How do you grip a surface that is both acidic and greasy? This site, on a cytoplasmic protein from Streptococcus, scatters glutamates and aspartates among nonpolar side chains on its helices and a connecting loop. A binder has to cover the oily patches without stranding the charges beside them.

The target sequence: MIMNKFQAFKETLSAESLKAVYDETRLEVASDEREGTEAFSVALATQMAINLIEKYHDWLNDNSK

The starting binder, an antibody Fv: VH: QVQLKESGPGLVAPSQSLSITCTVSGFSVAINGVNWVRQPPEKGLEWLGMIIVLDLTTYNSALKSRLSITKDNSKSQVFLKMNSLQTDDTARYYCAMPYRRRGLTYWGQGTLVTVSA VL: NIMMTQSPSSLAVSAGEKVTMSCKSSQSFPDDKLWNKLIAWYQQKPGQSPKLLIYWASNRASGVPDRFTGSGSGTDFTLTINSVQTEDLAVYYCHQSYGRQTFGGGTKLEIK

H: and L: mark the antibody's heavy and light chains, and unprefixed residues belong to the target. Numbering runs sequentially along each chain rather than by an antibody scheme. Every structure and effect on binding here comes from computation, not experiment. Each round makes its swaps on the incumbent, the best design so far.

Round 1 tries H:P98A, at a CDR-H3 proline with no lasting target contact. In silico, affinity is on par with the incumbent, so proline stays. Alanine finds no partner either, and H:R101 loses its hydrogen bond to N51 at no apparent cost.

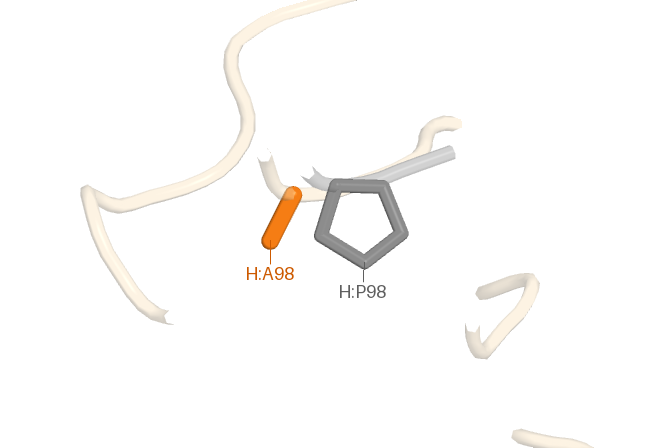
H:P98A, with the old side chain gray and the new one orange; target residues, blue in these close-ups, are too distant to appear here. Throughout, dashed lines are the polar contacts of just the one model drawn; the text follows the consensus of the predictions, so the two can differ.

Round 2 pairs H:V53P with L:Y98H. The CDR-H2 valine rests against T46, and the CDR-L3 tyrosine against L27. Computationally, the pair binds less favorably than the incumbent and is dropped. The model cannot place this variant reliably, so no contacts explain the loss, and either swap could be responsible.

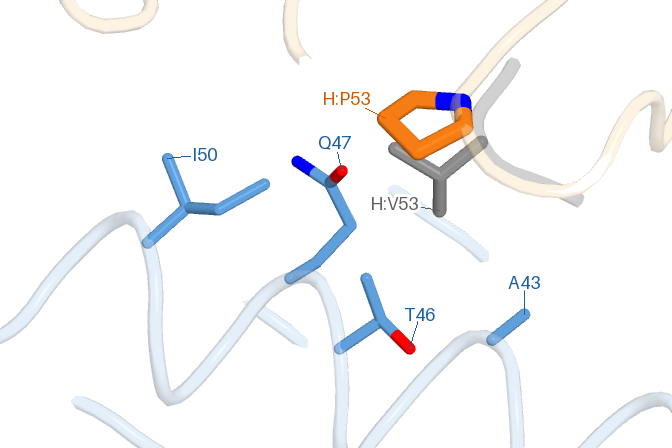
H:V53P beside target residues A43, T46, Q47 and I50.

Round 3 combines H:R100Y and L:Y98Q, replacing a CDR-H3 arginine that bridges to D58 and the same tyrosine over L27. Against the incumbent, these swaps are predicted to leave a poorer binder, and neither is kept. The bound arrangement is again uncertain. Lost charge and lost nonpolar surface are both plausible causes.

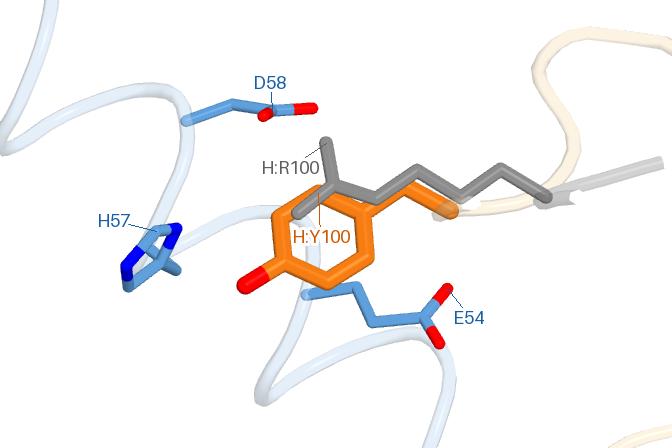
H:R100Y with target residues E54, H57 and D58.

Round 4 evaluates L:L38I, at a CDR-L1 leucine that only grazes E24. The result is a tighter binder in the model, and it becomes the incumbent. Isoleucine settles against L27, as does L:F29. Meanwhile L:L34 reaches D23 and H:R100 gains a salt bridge to E54, although H:T58 and L:G99 lose hydrogen bonds to the target backbone. Moving the side chain's branch point probably helps the loop fit around L27.

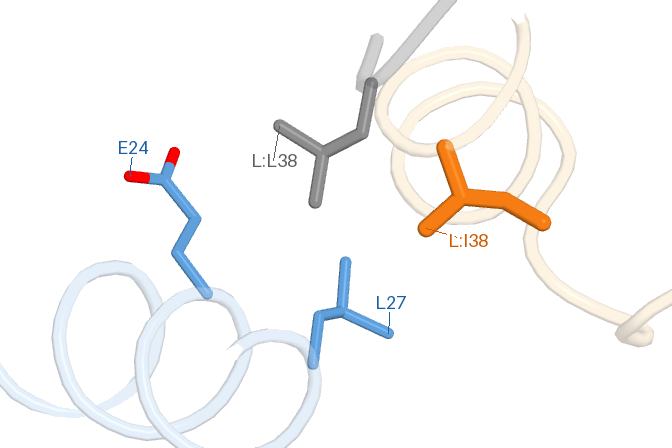
L:L38I next to target residues E24 and L27.

Round 5 makes L:I38E and L:R100E. The isoleucine covers L27, while the CDR-L3 arginine pairs with D32 and E33. The variant is predicted to engage the target far less strongly than the incumbent and is discarded. L:E38 sits near the like-charged E24, L:E100 has no stable partner, and the antibody shifts, breaking the H:R100 bridge to E54. Repulsion from the acidic surface is a likely cause, though the swaps' shares cannot be separated.

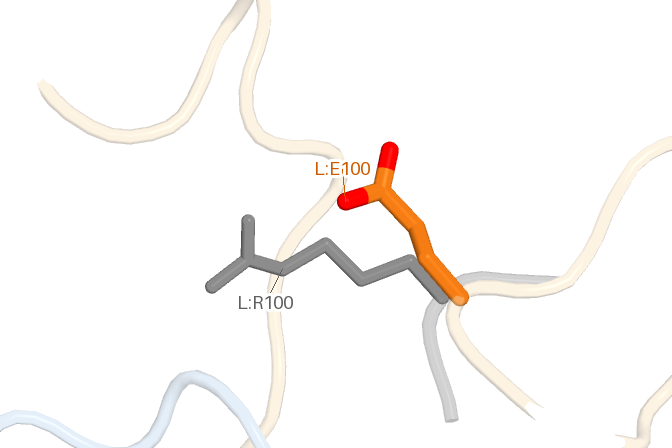
L:R100E, with the old binder overlaid on the new pose and no target residue near enough to draw.

Round 6 brings H:L54K and L:Y98L. The CDR-H2 leucine touches V42 and T46, and the tyrosine touches L27 and A30. Computed affinity is level with the incumbent, which stays. Lysine lies against V42 and A43, and the new leucine keeps L27 but not A30. Both seem to supply enough hydrocarbon to stand in for the originals.

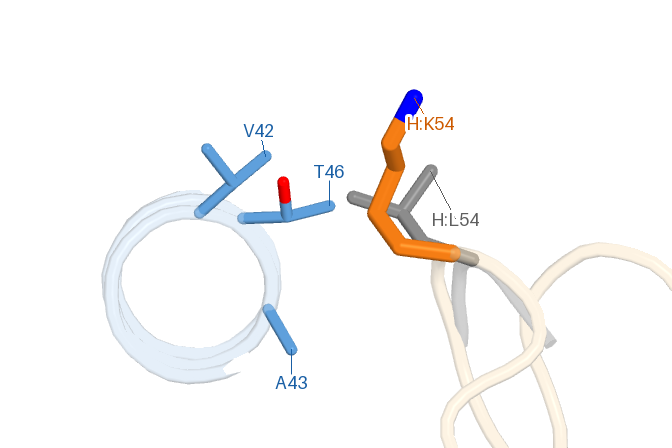
H:L54K alongside target residues V42, A43 and T46.

Round 7 tests L:I38R, exchanging the isoleucine on L27 for a long, positive side chain. Computationally, it binds far less favorably than the incumbent, so isoleucine remains. Arginine does form a salt bridge with E28, but the antibody moves, and H:K64 loses its bridge to E33 while H:L54 and H:L56 let go of T46 and R34. Complementary charge apparently cannot replace a compact nonpolar fit here.

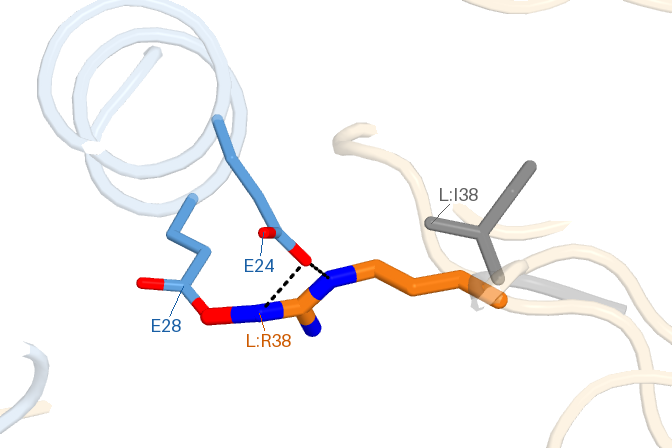
L:I38R near target residues E24 and E28, with the old binder overlaid on the new pose.

Round 8 takes H:R100Y alone, where arginine now lies along E54 and pairs with both E54 and D58. The swap is expected to leave a poorer binder than the incumbent and is set aside. Tyrosine merely brushes E54, which suggests that bulk is no substitute for positive charge at this acidic patch.

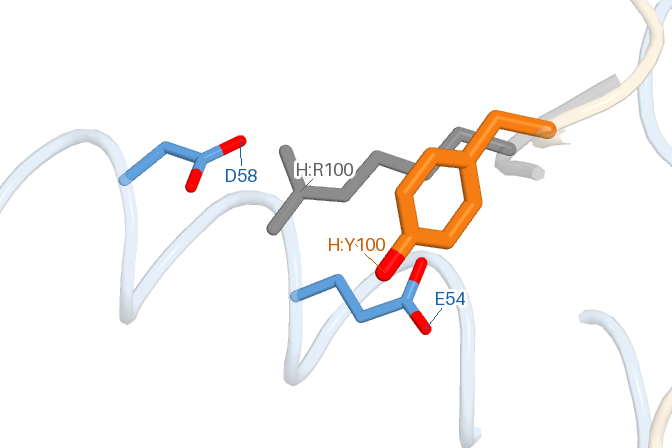
H:R100Y with target residues E54 and D58.

Round 9 examines H:T57E, at a CDR-H2 threonine in glancing contact with R34. The modelled binder is about as tight as the incumbent, and threonine stays. Glutamate only skims D32 and R34, forming no salt bridge. Elsewhere L:F29 leaves L27 and L:R100 loses its bridge to D32, losses that the outcome does not reflect.

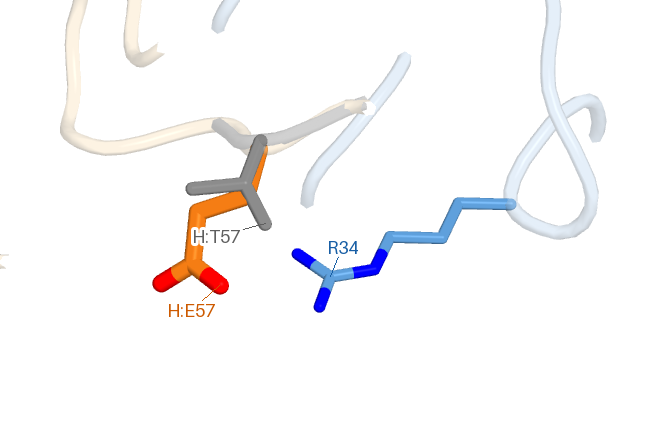
H:T57E beside target residue R34.

Round 10 introduces L:S97Y, where a CDR-L3 serine just reaches L27. The variant is predicted to engage the target about as strongly as the incumbent and is not adopted. Tyrosine makes the same faint contact, so its ring probably adds little to the interface.

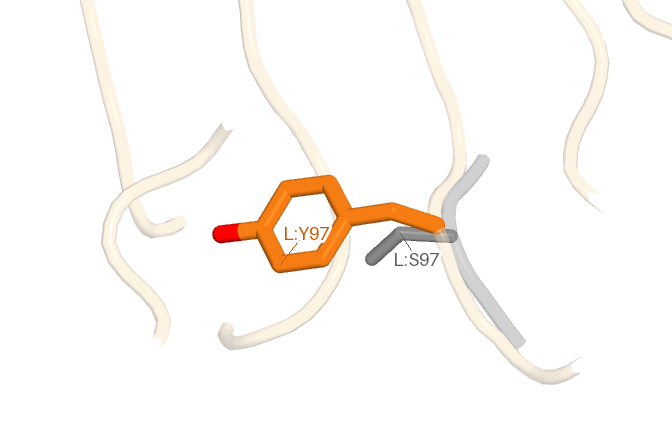
L:S97Y, with no target residue close enough to show.

Round 11 makes H:R100G, at the arginine that pairs with E54 and D58. In silico, affinity declines relative to the incumbent, so arginine is retained. Glycine has only a marginal contact with E28, and H:L54 slips off T46. Since both a large and a tiny neutral residue fall short, the missing salt bridges are the likeliest explanation.

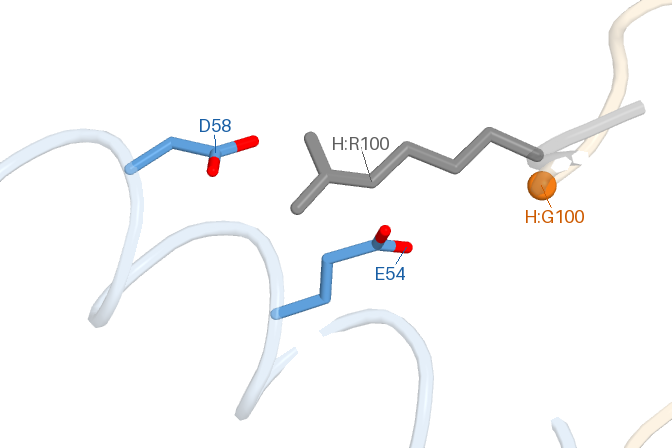
H:R100G with target residues E54 and D58.

Round 12 isolates L:Y98L, at the tyrosine over L27 and A30. Computationally, it binds comparably to the incumbent, which holds its place. Leucine again keeps only L27, suggesting that nonpolar cover is sufficient in this setting, with or without an aromatic ring.

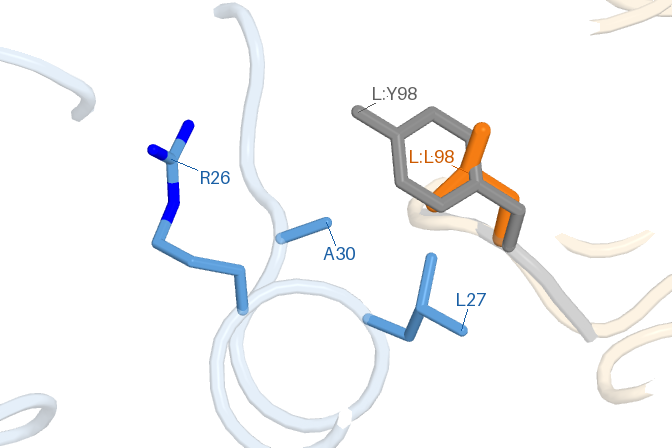
L:Y98L near target residues R26, L27 and A30.

Round 13 joins H:L54R to L:K33D. The leucine sits on V42 and T46, while the CDR-L1 lysine has no persistent target contact. Together they are predicted to make a better binder, and both enter the incumbent. Arginine spans V42, A43 and T46, and aspartate stays out of contact. Broader packing than leucine or lysine achieves may explain the gain, but an indirect effect of L:K33D cannot be excluded.

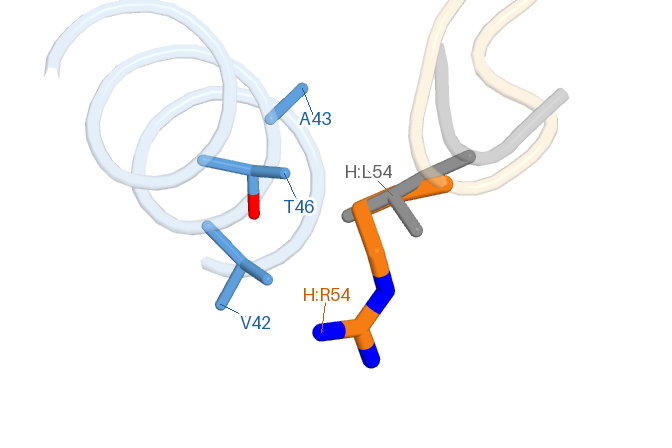
H:L54R alongside target residues V42, A43 and T46.

Round 14 evaluates H:T58Y, at a CDR-H2 threonine that now hardly meets A30. The resulting binder is modelled as tighter than the incumbent and replaces it. Tyrosine lies against A30 and hydrogen bonds to its backbone, while L:Y98 gains a hydrogen bond to the backbone of S31. The larger side chain plausibly closes a gap against the target's loop.

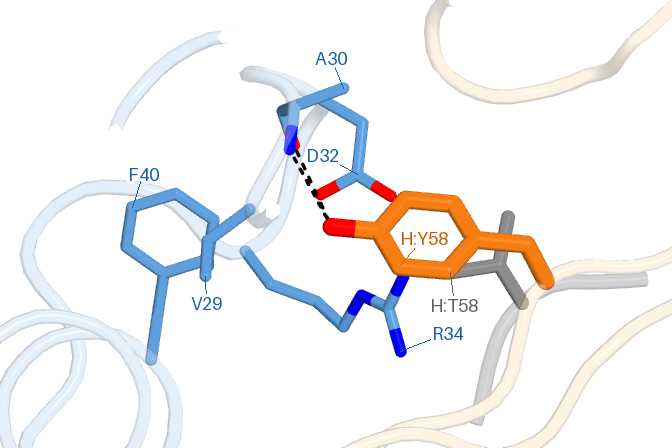
H:T58Y among target residues V29, A30, D32, R34 and F40.

Round 15 couples L:L34Y with L:K37Q in CDR-L1. The leucine contacts D23, E24 and L27, and the lysine forms a salt bridge with E24. The variant is predicted to engage about as strongly as the incumbent, so neither swap carries forward. Tyrosine hydrogen bonds to the D23 backbone, both new residues touch L27, and L:R100 bridges to D32. The lysine's bridge disappears, however, as do the H:R101 links to N51 and E54. The gains and losses may simply cancel.

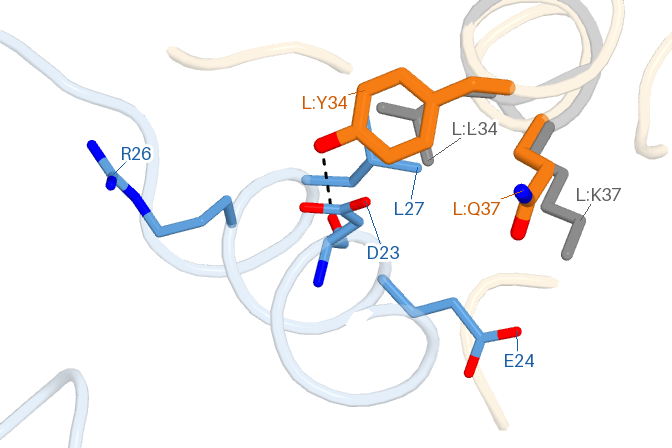
L:L34Y and L:K37Q with target residues D23, E24, R26 and L27.

The best design overall comes from round 14 and carries L:L38I, H:L54R, L:K33D and H:T58Y. It is predicted to bind far better than the start, with a confidently modelled interface.

Its sequence: VH: QVQLKESGPGLVAPSQSLSITCTVSGFSVAINGVNWVRQPPEKGLEWLGMIIVRDLTYYNSALKSRLSITKDNSKSQVFLKMNSLQTDDTARYYCAMPYRRRGLTYWGQGTLVTVSA VL: NIMMTQSPSSLAVSAGEKVTMSCKSSQSFPDDDLWNKIIAWYQQKPGQSPKLLIYWASNRASGVPDRFTGSGSGTDFTLTINSVQTEDLAVYYCHQSYGRQTFGGGTKLEIK

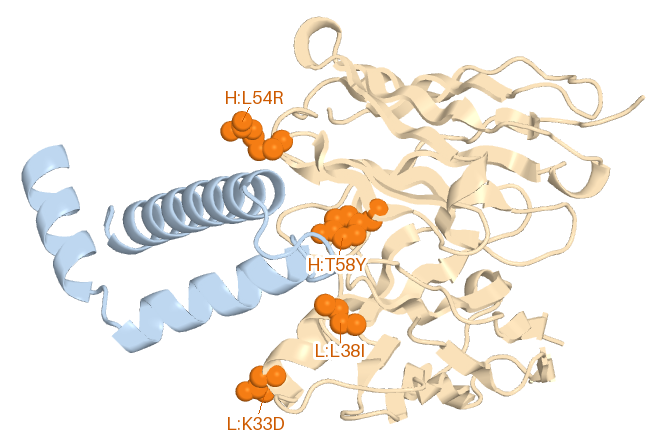
The final complex, with the target pale blue, the binder pale orange and side chains that differ from the start as orange spheres.

So what does this target want? The predictions favor nonpolar cover around L27, with isoleucine at L:38 supported by L:F29, L:L34 and L:Y98, where leucine is also tolerated in an earlier incumbent. They favor arginine at H:100, facing E54 and D58. H:R101 and L:K37 also pair with target acids, though neither is tested alone. Along V42, A43 and T46, the best design uses H:V53, H:L56 and a long arginine at H:54, whose credit is shared with L:K33D. At H:58, the predictions prefer a tyrosine that both covers A30 and bonds to its backbone.

They disfavor neutral replacements for H:R100, the paired glutamates at L:38 and L:100, and H:V53P combined with L:Y98H. They also warn against arginine at L:38: even on a surface this acidic, the position beside L27 appears to need a snug hydrophobic side chain more than another salt bridge.